Scientist: The target is pilus assembly protein CpaE.

Target sequence: MSEISRATAERLHAAGLVWRPEPGDRFVVRTDTDADDVFTVSDMVVERHDHPTGTILGFNGTTEWALDSVRLEDALWLPREDQLRELLGGAFRSLARSTTGLYQVLVEVPGRPEQVFDGDDAAEAYAQALLSLVRAATG

Starting minibinder: SPYYGKYNERNLPKVRAAGEHMLEIVERNGLATPEIRRRYDELIRAIDEDPGNYMRIQRAYVELFRAVDDALERAQ

Backbone model:
């Protein structure tokens, strides 16, 4: 399953897309030169339980895993396809795949003509549509 | 500024090792139950079938952890 590119995510962020992180959301670290590392938001709390028979650790593993937290301002959200579709809300009309394999998202906002946005996959097509809507709302 | 926990597939060897360690503890102390073994198996399946499915892996780990913790506590 493909994700939107970092470049597309950066355009959404710059346009004013607001992220309210939820467990399972995907993101990259903005200042990390290794742009290929994608992370998932974790809500697990580190908890060490000592028993006479052995010590066990709750999942989160902060002491055993590198960089177990991130500040919100240092994270760039990579919305999933379903999240992008949901953010289009009532403006969404259709997703189609052309005979050449291009994905095309149709949106309509009140008072404007229908617009078509395309991409190499559905997530990118949704993202292009969302970018147009976010820019219009903040313009 | 709020902080958020971060996780990726590079954490999976440590998650797997932690699950194996929990199973080892209960086995060497005679505390492994069919429930604990099923929960361990689900953790391994969750990792192997879709390493990117954080929510499934997280749930499987937490359920195994609680079952092992309960068994160790009752044995005290």
């Amino acid at each position: 399953m493909s994700e939107i590119s970092r470049a597309t995510a950066e355009r959404l962020h710059a346009a004013g897309l607001v992220w309210r992180p939820e467990p399972g959301d995907r993101f990259v670290v903005r200042t990390d030169t290794d742009a290929d590392d994608v992370f998932t938001v974790s809500d697990m709390v580190v908890e060490r339980h000592d028993h006479p028979t052995g010590t066990i650790l709750g999942f989160n593993g902060t002491t055993e895993w590198a960089l177990d937290s991130v500040r919100l301002e240092d994270a760039l959200w990579l919305p999933r396809e379903d999240q992008l579709r949901e953010l289009l809300g009532g403006a969404f009309r259709s997703l189609a795949r052309s005979t050449t394999g291009l994905y095309q998202v149709l949106v309509e906002v009140p008072g404007r003509p229908e617009q078509v946005f395309d991409g190499d996959d559905a997530a990118e097509a949704y993202a292009q549509a969302l970018l147009s809507l976010v820019r219009a709302a903040t313009g | 500024s709020p902080y958020y926990g971060k996780y990726n597939e590079r954490n999976l060897p440590k998650v797997r090792a932690a699950g194996e360690h929990m199973l080892e503890i209960v086995e060497r102390n005679g505390l492994a139950t069919p429930e604990i073994r099923r929960r361990y198996d689900e953790l391994i399946r969750a990792i192997d079938e879709d390493p990117g499915n954080y929510m499934r892996i997280q749930r499987a780990y937490v359920e195994l952890f609680r079952a092992v913790d309960d068994a160790l506590e009752r044995a005290q």

All structures and mutation effects here are computed predictions, not measurements.

The first trial is V62N, in the binder's third helix. The starting design has no reliable placement on the target, so the valine's contacts are unknown. Could this mutation boost affinity?

Colleague: Yes, it is predicted to boost binding greatly. The binder now settles into a defined position, with N62 hydrogen bonding to the backbone of target D43 and V45 and resting against M44. An amide can pair with exposed backbone as valine cannot, which probably anchors the helix. V62N is carried forward.

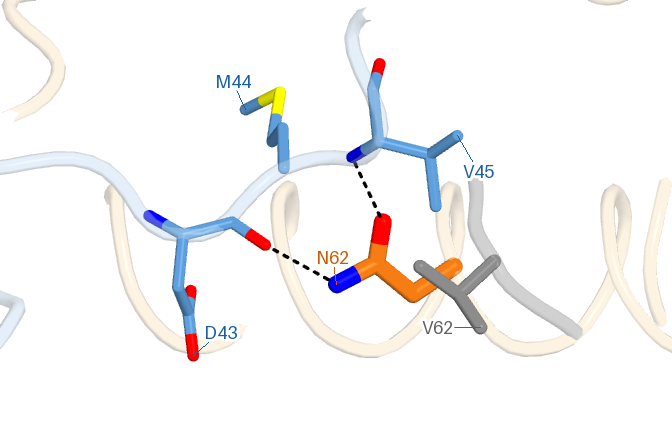
V62N, with the old side chain in gray, the new one in orange, and target D43, M44 and V45 in blue. The close-ups each come from a single predicted structure, whose polar contacts are dashed; the text counts only contacts that most of the models share.

Scientist: N62H swaps that backbone-binding asparagine for histidine. What's the effect on binding?

Colleague: Negative, and strongly so in the prediction. The binder loses its defined placement. Histidine can form hydrogen bonds too, but its ring may be too bulky or present them at the wrong angles.

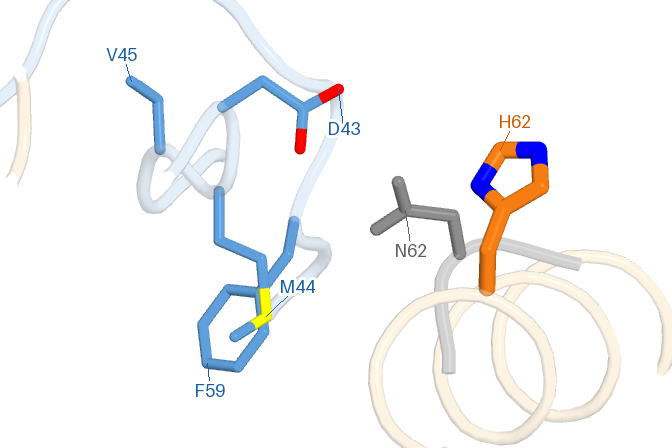
N62H beside target D43, M44, V45 and F59.

Scientist: Next come P2N and Q58D together. Binder P2, in a loop, touches target L72 and pairs with its backbone, while binder Q58, in the third helix, hydrogen bonds to target D43 and lies against D43 and M44. Is binding tightened or loosened?

Colleague: Loosened a great deal, by the look of the prediction, with no convincing complex left. An aspartate near target D43 could be repelled, but the effects of the two mutations can't be separated.

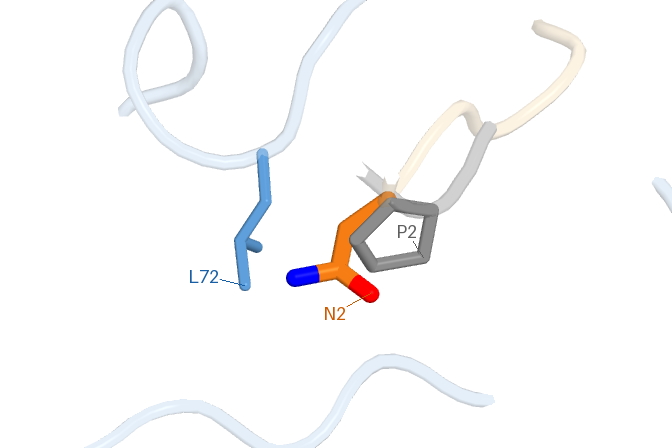
P2N beside target L72.

Scientist: G5, in the binder's strand, makes a backbone hydrogen bond with target S42. Will the target be bound less tightly after G5T?

Colleague: Yes, it is expected to be bound far less tightly, and the binder's position becomes uncertain. Threonine's hydroxyl, or its branching right next to the backbone, may suit this spot poorly.

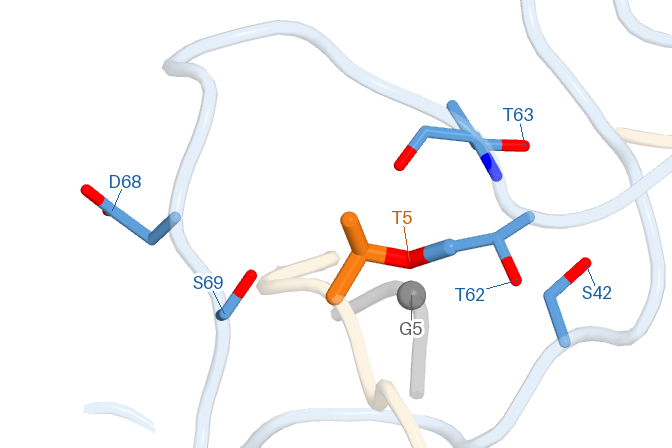
G5T with target S42, T62, T63, D68 and S69.

Scientist: Binder K6, next along the strand, lies against target F27, F39, D68 and S69, and hydrogen bonds to the backbone of L67 and D68. Could K6S boost affinity?

Colleague: No, predicted binding falls sharply, and no dependable arrangement emerges. Lysine's long hydrocarbon stem probably covers the target's phenylalanines, which serine is too short to do.

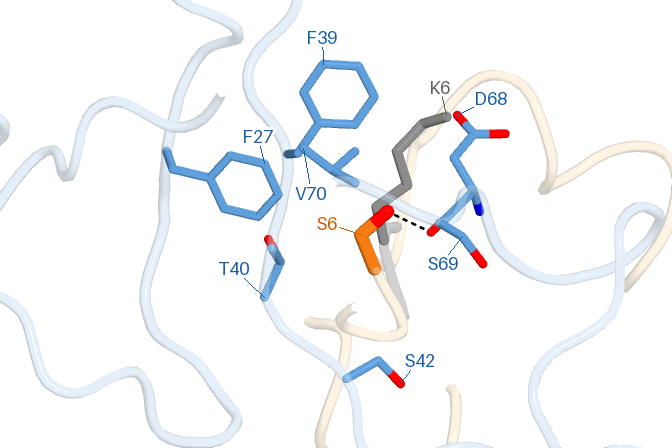
K6S among target residues including F27, F39, D68 and S69.

Scientist: F65, in the binder's third helix, sits against target V45, H49 and I56. What's the effect of F65E?

Colleague: Very negative, as modelled. The binder no longer docks convincingly. Glutamate gives up the ring and puts a charge against a largely nonpolar patch, where shedding water is likely to be costly.

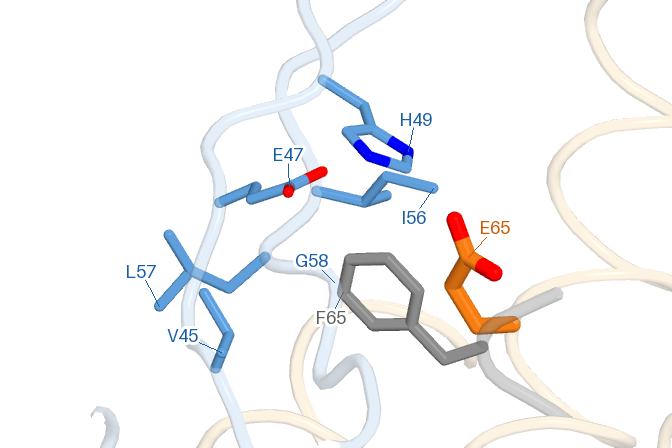
F65E with target residues including V45, E47, H49 and I56.

Scientist: Back at binder K6, whose side chain lies across target F27 and F39, does K6Y tighten or loosen binding?

Colleague: It loosens it severely in the prediction, leaving the binding mode unresolved. An aromatic ring might seem a natural partner for phenylalanines, but with serine also failing, the site appears to prefer a long, flexible side chain, perhaps with a positive charge near target D68.

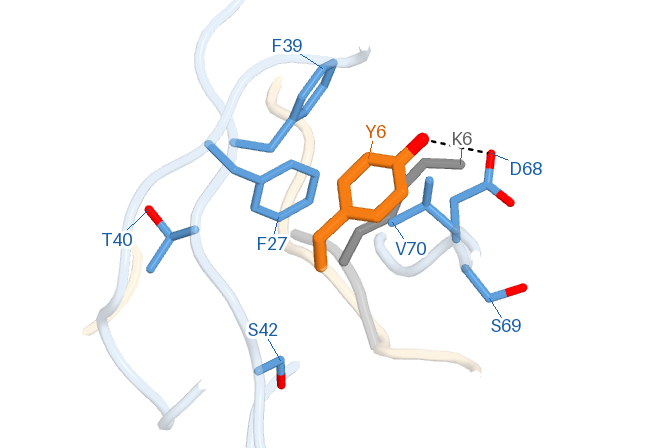
K6Y among target residues including F27, F39 and D68.

Scientist: N62L replaces the binder asparagine that bonds to the backbone of target D43 and V45. Will the target be held less tightly?

Colleague: Yes, far less tightly by the prediction, with no settled placement. Leucine is close to asparagine in shape, but its side chain cannot hydrogen bond. That suggests filling the space is not enough here.

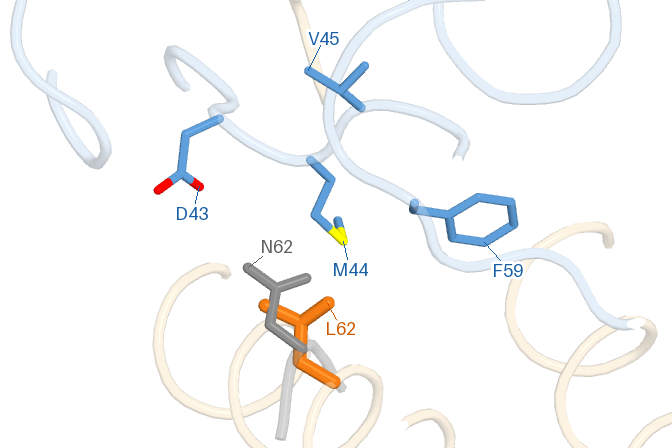
N62L beside target D43, M44, V45 and F59.

Scientist: H21, in the binder's first helix, hydrogen bonds to the backbone of target T55. Could H21K strengthen binding?

Colleague: No, it is predicted to weaken it. The lysine finds no lasting partner, and binder Y3 leaves target W65. Binder Y61 and F65 gain contact with target G58, and binder L72 with target I56, but apparently these don't make up the loss. The best design so far still carries only V62N.

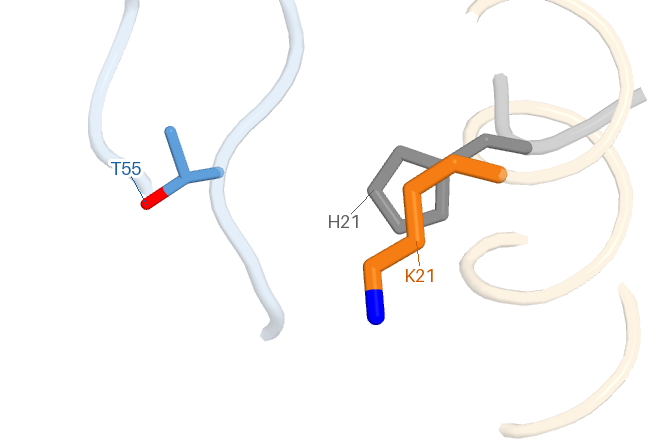
H21K beside target T55.

Scientist: Q58S shortens the binder glutamine that hydrogen bonds to target D43 and leans on D43 and M44. What's the effect?

Colleague: Positive, by a large predicted margin. Serine keeps the bond to target D43 and the contact with M44. Binder Y54 now reaches target P23, while binder K6 loses its bond to the backbone of target L67. A shorter side chain may provide the hydrogen bond with less crowding and less flexibility to give up. Q58S joins V62N in the best design so far.

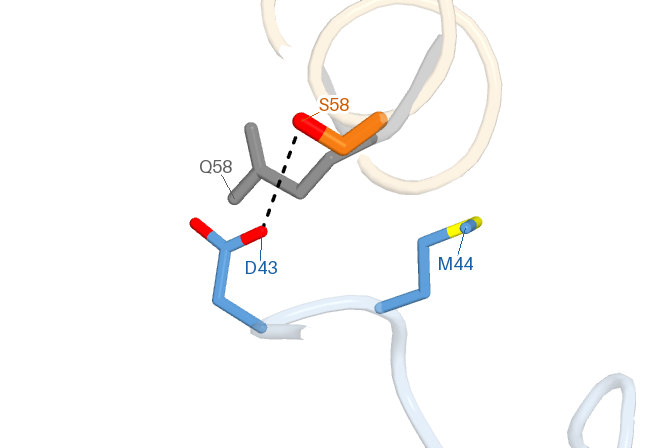
Q58S with target D43 and M44.

Scientist: Binder Y61, on the same helix, nestles against target M44, V45 and F59 and hydrogen bonds to the backbone of L57 and F59. With Y61S, is binding tightened or loosened?

Colleague: Much loosened, going by the prediction. Serine only grazes target F59. Binder F65 picks up target E47, and binder Y54 loses target P23. Serine keeps a hydroxyl, but presumably lacks both the ring that fills this nonpolar site and the reach to bond with the backbone.

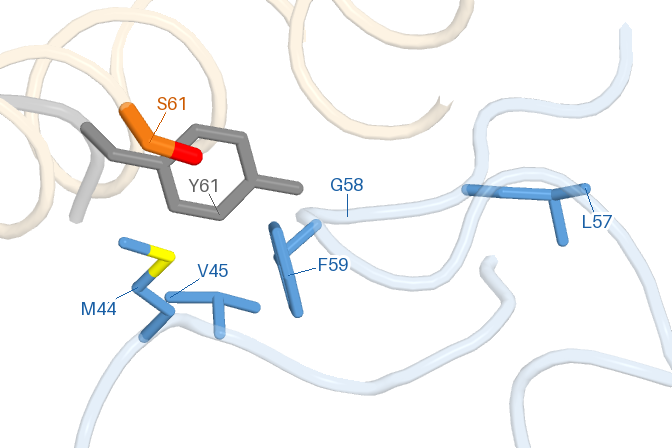
Y61S with target M44, V45, L57, G58 and F59.

Scientist: This trial pairs V15L with N62D. Binder V15, in the first helix, touches target M44 and F59, and binder N62 holds the backbone of target D43 and V45. Will the target be bound less tightly?

Colleague: Yes, computed binding is far weaker. L15 keeps the valine's partners, but D62 merely brushes target V45. Binder A18 loses target F59, and binder S58 its bond to target D43. I suspect the aspartate, which lacks asparagine's hydrogen bond donor and brings a negative charge near D43, though neither mutation is tested alone.

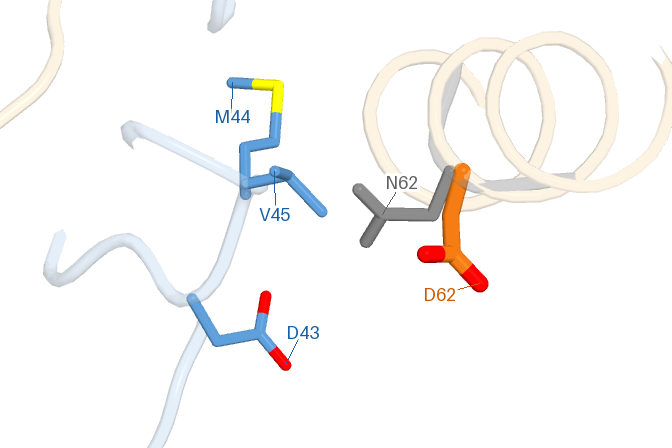
N62D with target D43, M44 and V45.

Scientist: Now K6Y comes with F65K, replacing the binder lysine on target F27, F39 and S69 and the phenylalanine on target V45, H49 and I56. Could the pair boost affinity?

Colleague: No, binding is expected to drop steeply, and no reliable complex forms. K6Y was already damaging alone in an earlier design, so this says little about F65K, although a charge seems ill suited to that patch.

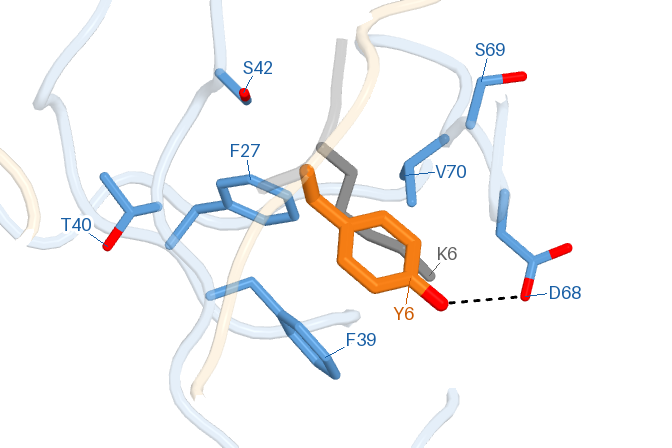
K6Y, from the paired trial, near target F27, F39, D68 and S69.

Scientist: E73, near the end of the binder's third helix, only skims target H51. What does reversing its charge with E73R do to binding?

Colleague: The predicted effect is neutral. Arginine also just skims H51, and binder Y7 loses contact with target F59. The position is probably too peripheral for charge to matter much. The mutation isn't kept.

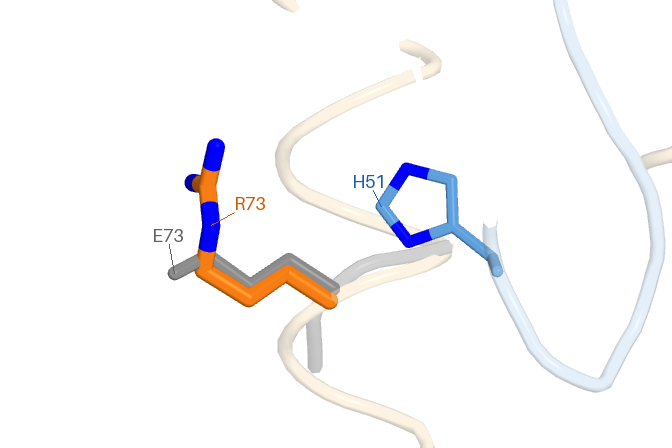
E73R beside target H51.

Scientist: Y7, in the binder's strand, pairs backbone to backbone with target T40 and rests on M44 and F59. Does Y7N tighten or loosen binding?

Colleague: It loosens it greatly, as modelled, and the binder has no trustworthy placement. Asparagine could make the same backbone bond in principle, but it favors strands less and lacks the ring, either of which might unseat this segment.

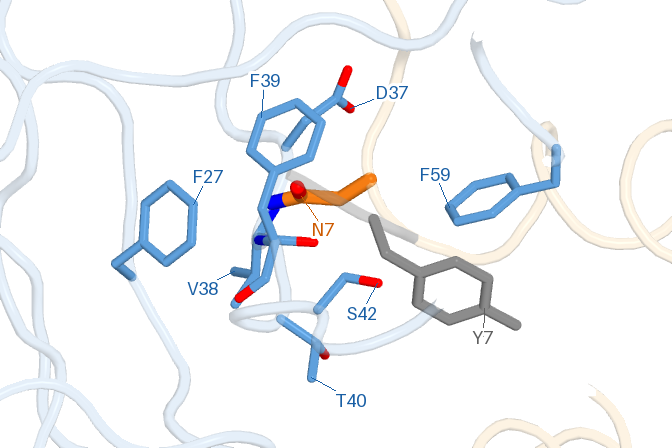
Y7N, laid onto the earlier design's pose, with target residues including F39, T40, S42 and F59.

Scientist: G5L and K14H come together. Binder G5 has its backbone bond with target S42, and binder K14, in the first helix, hardly reaches target F59. Will the target be bound less tightly?

Colleague: No, more tightly, according to the prediction. L5 keeps the backbone bond and adds contact with target V46 and L67. H14 lies against target W65 and hydrogen bonds to it through the binder's backbone. Binder K6, H21 and N29 lose their respective links to target S69, T55 and T53.

Both new side chains plausibly bury nonpolar surface, so neither gets sole credit. Position 5 evidently has room for a side chain, and leucine, nonpolar and branched farther out, may fit where threonine does not. Both mutations are carried forward.

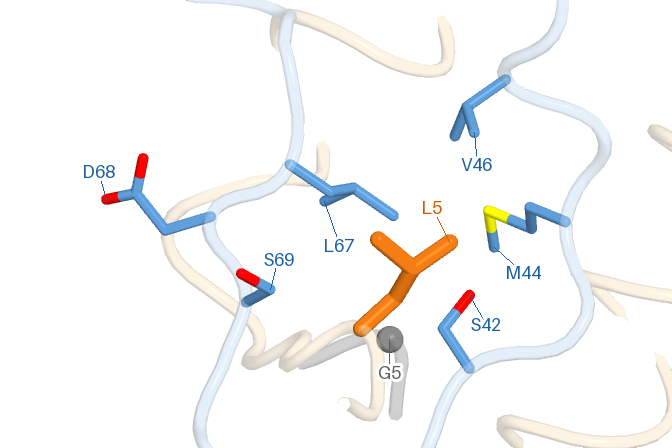
G5L with target residues including S42, V46 and L67.

Scientist: M22, in the binder's first helix, makes only glancing contact with target L57. Could M22V boost affinity?

Colleague: No, it is predicted to reduce binding. Valine has no consistent target contact. Binder H21 gains target T62 and binder I25 gains target F59, but binder L5 loses target V46, binder S58 its bond to target D43, and binder Y61 its contact with target F59. Valine is shorter and less suited to helices, so it may shift how the helices sit. M22 stays.

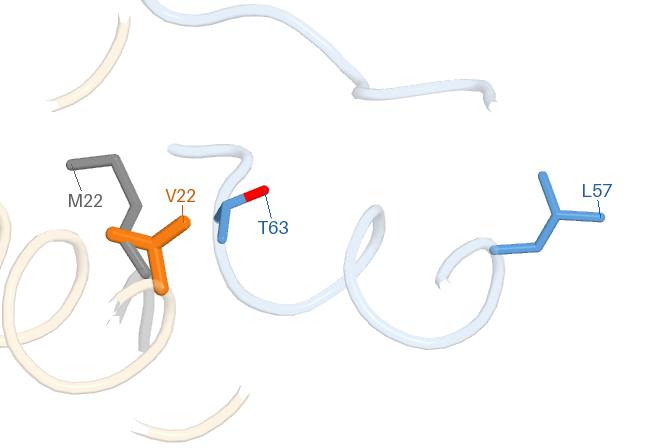
M22V with target L57 and T63.

Scientist: Which design comes out best overall?

Colleague: The one with G5L, K14H, Q58S and V62N. It is predicted to bind far better than the start, with a confidently modelled interface.

Its sequence is: SPYYLKYNERNLPHVRAAGEHMLEIVERNGLATPEIRRRYDELIRAIDEDPGNYMRISRAYNELFRAVDDALERAQ

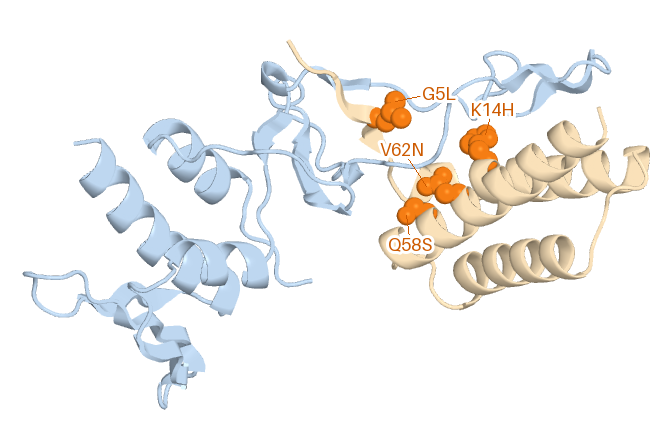
The final complex, with the target in pale blue, the binder in pale orange, and side chains that differ from the start as orange spheres.

Scientist: So what does this target want from a binder?

Colleague: The predictions favor a strand that pairs with the target's backbone, alongside a helix covering the surface around target M44. On the binder's strand, they favor a long, flexible lysine at 6 over target F27 and F39, and tyrosine at 7 against target M44. Leucine at 5 and histidine at 14 help as a pair, reaching target V46, L67 and W65.

On the binder's third helix, they favor asparagine at 62 for the backbone of target D43 and V45, a small hydrogen bonding serine at 58, and aromatic rings at 61 and 65 for the nonpolar surface around target V45.

They disfavor valine, leucine or histidine at binder position 62, threonine at 5, serine or tyrosine at 6, small polar replacements at 7 or 61, and glutamate at 65. Aspartate at 58 or 62, near target D43, is suspect, though seen only in paired mutations. Binder H21 and M22 are better retained than changed to lysine and valine, and reversing the charge at 73 brings no predicted gain.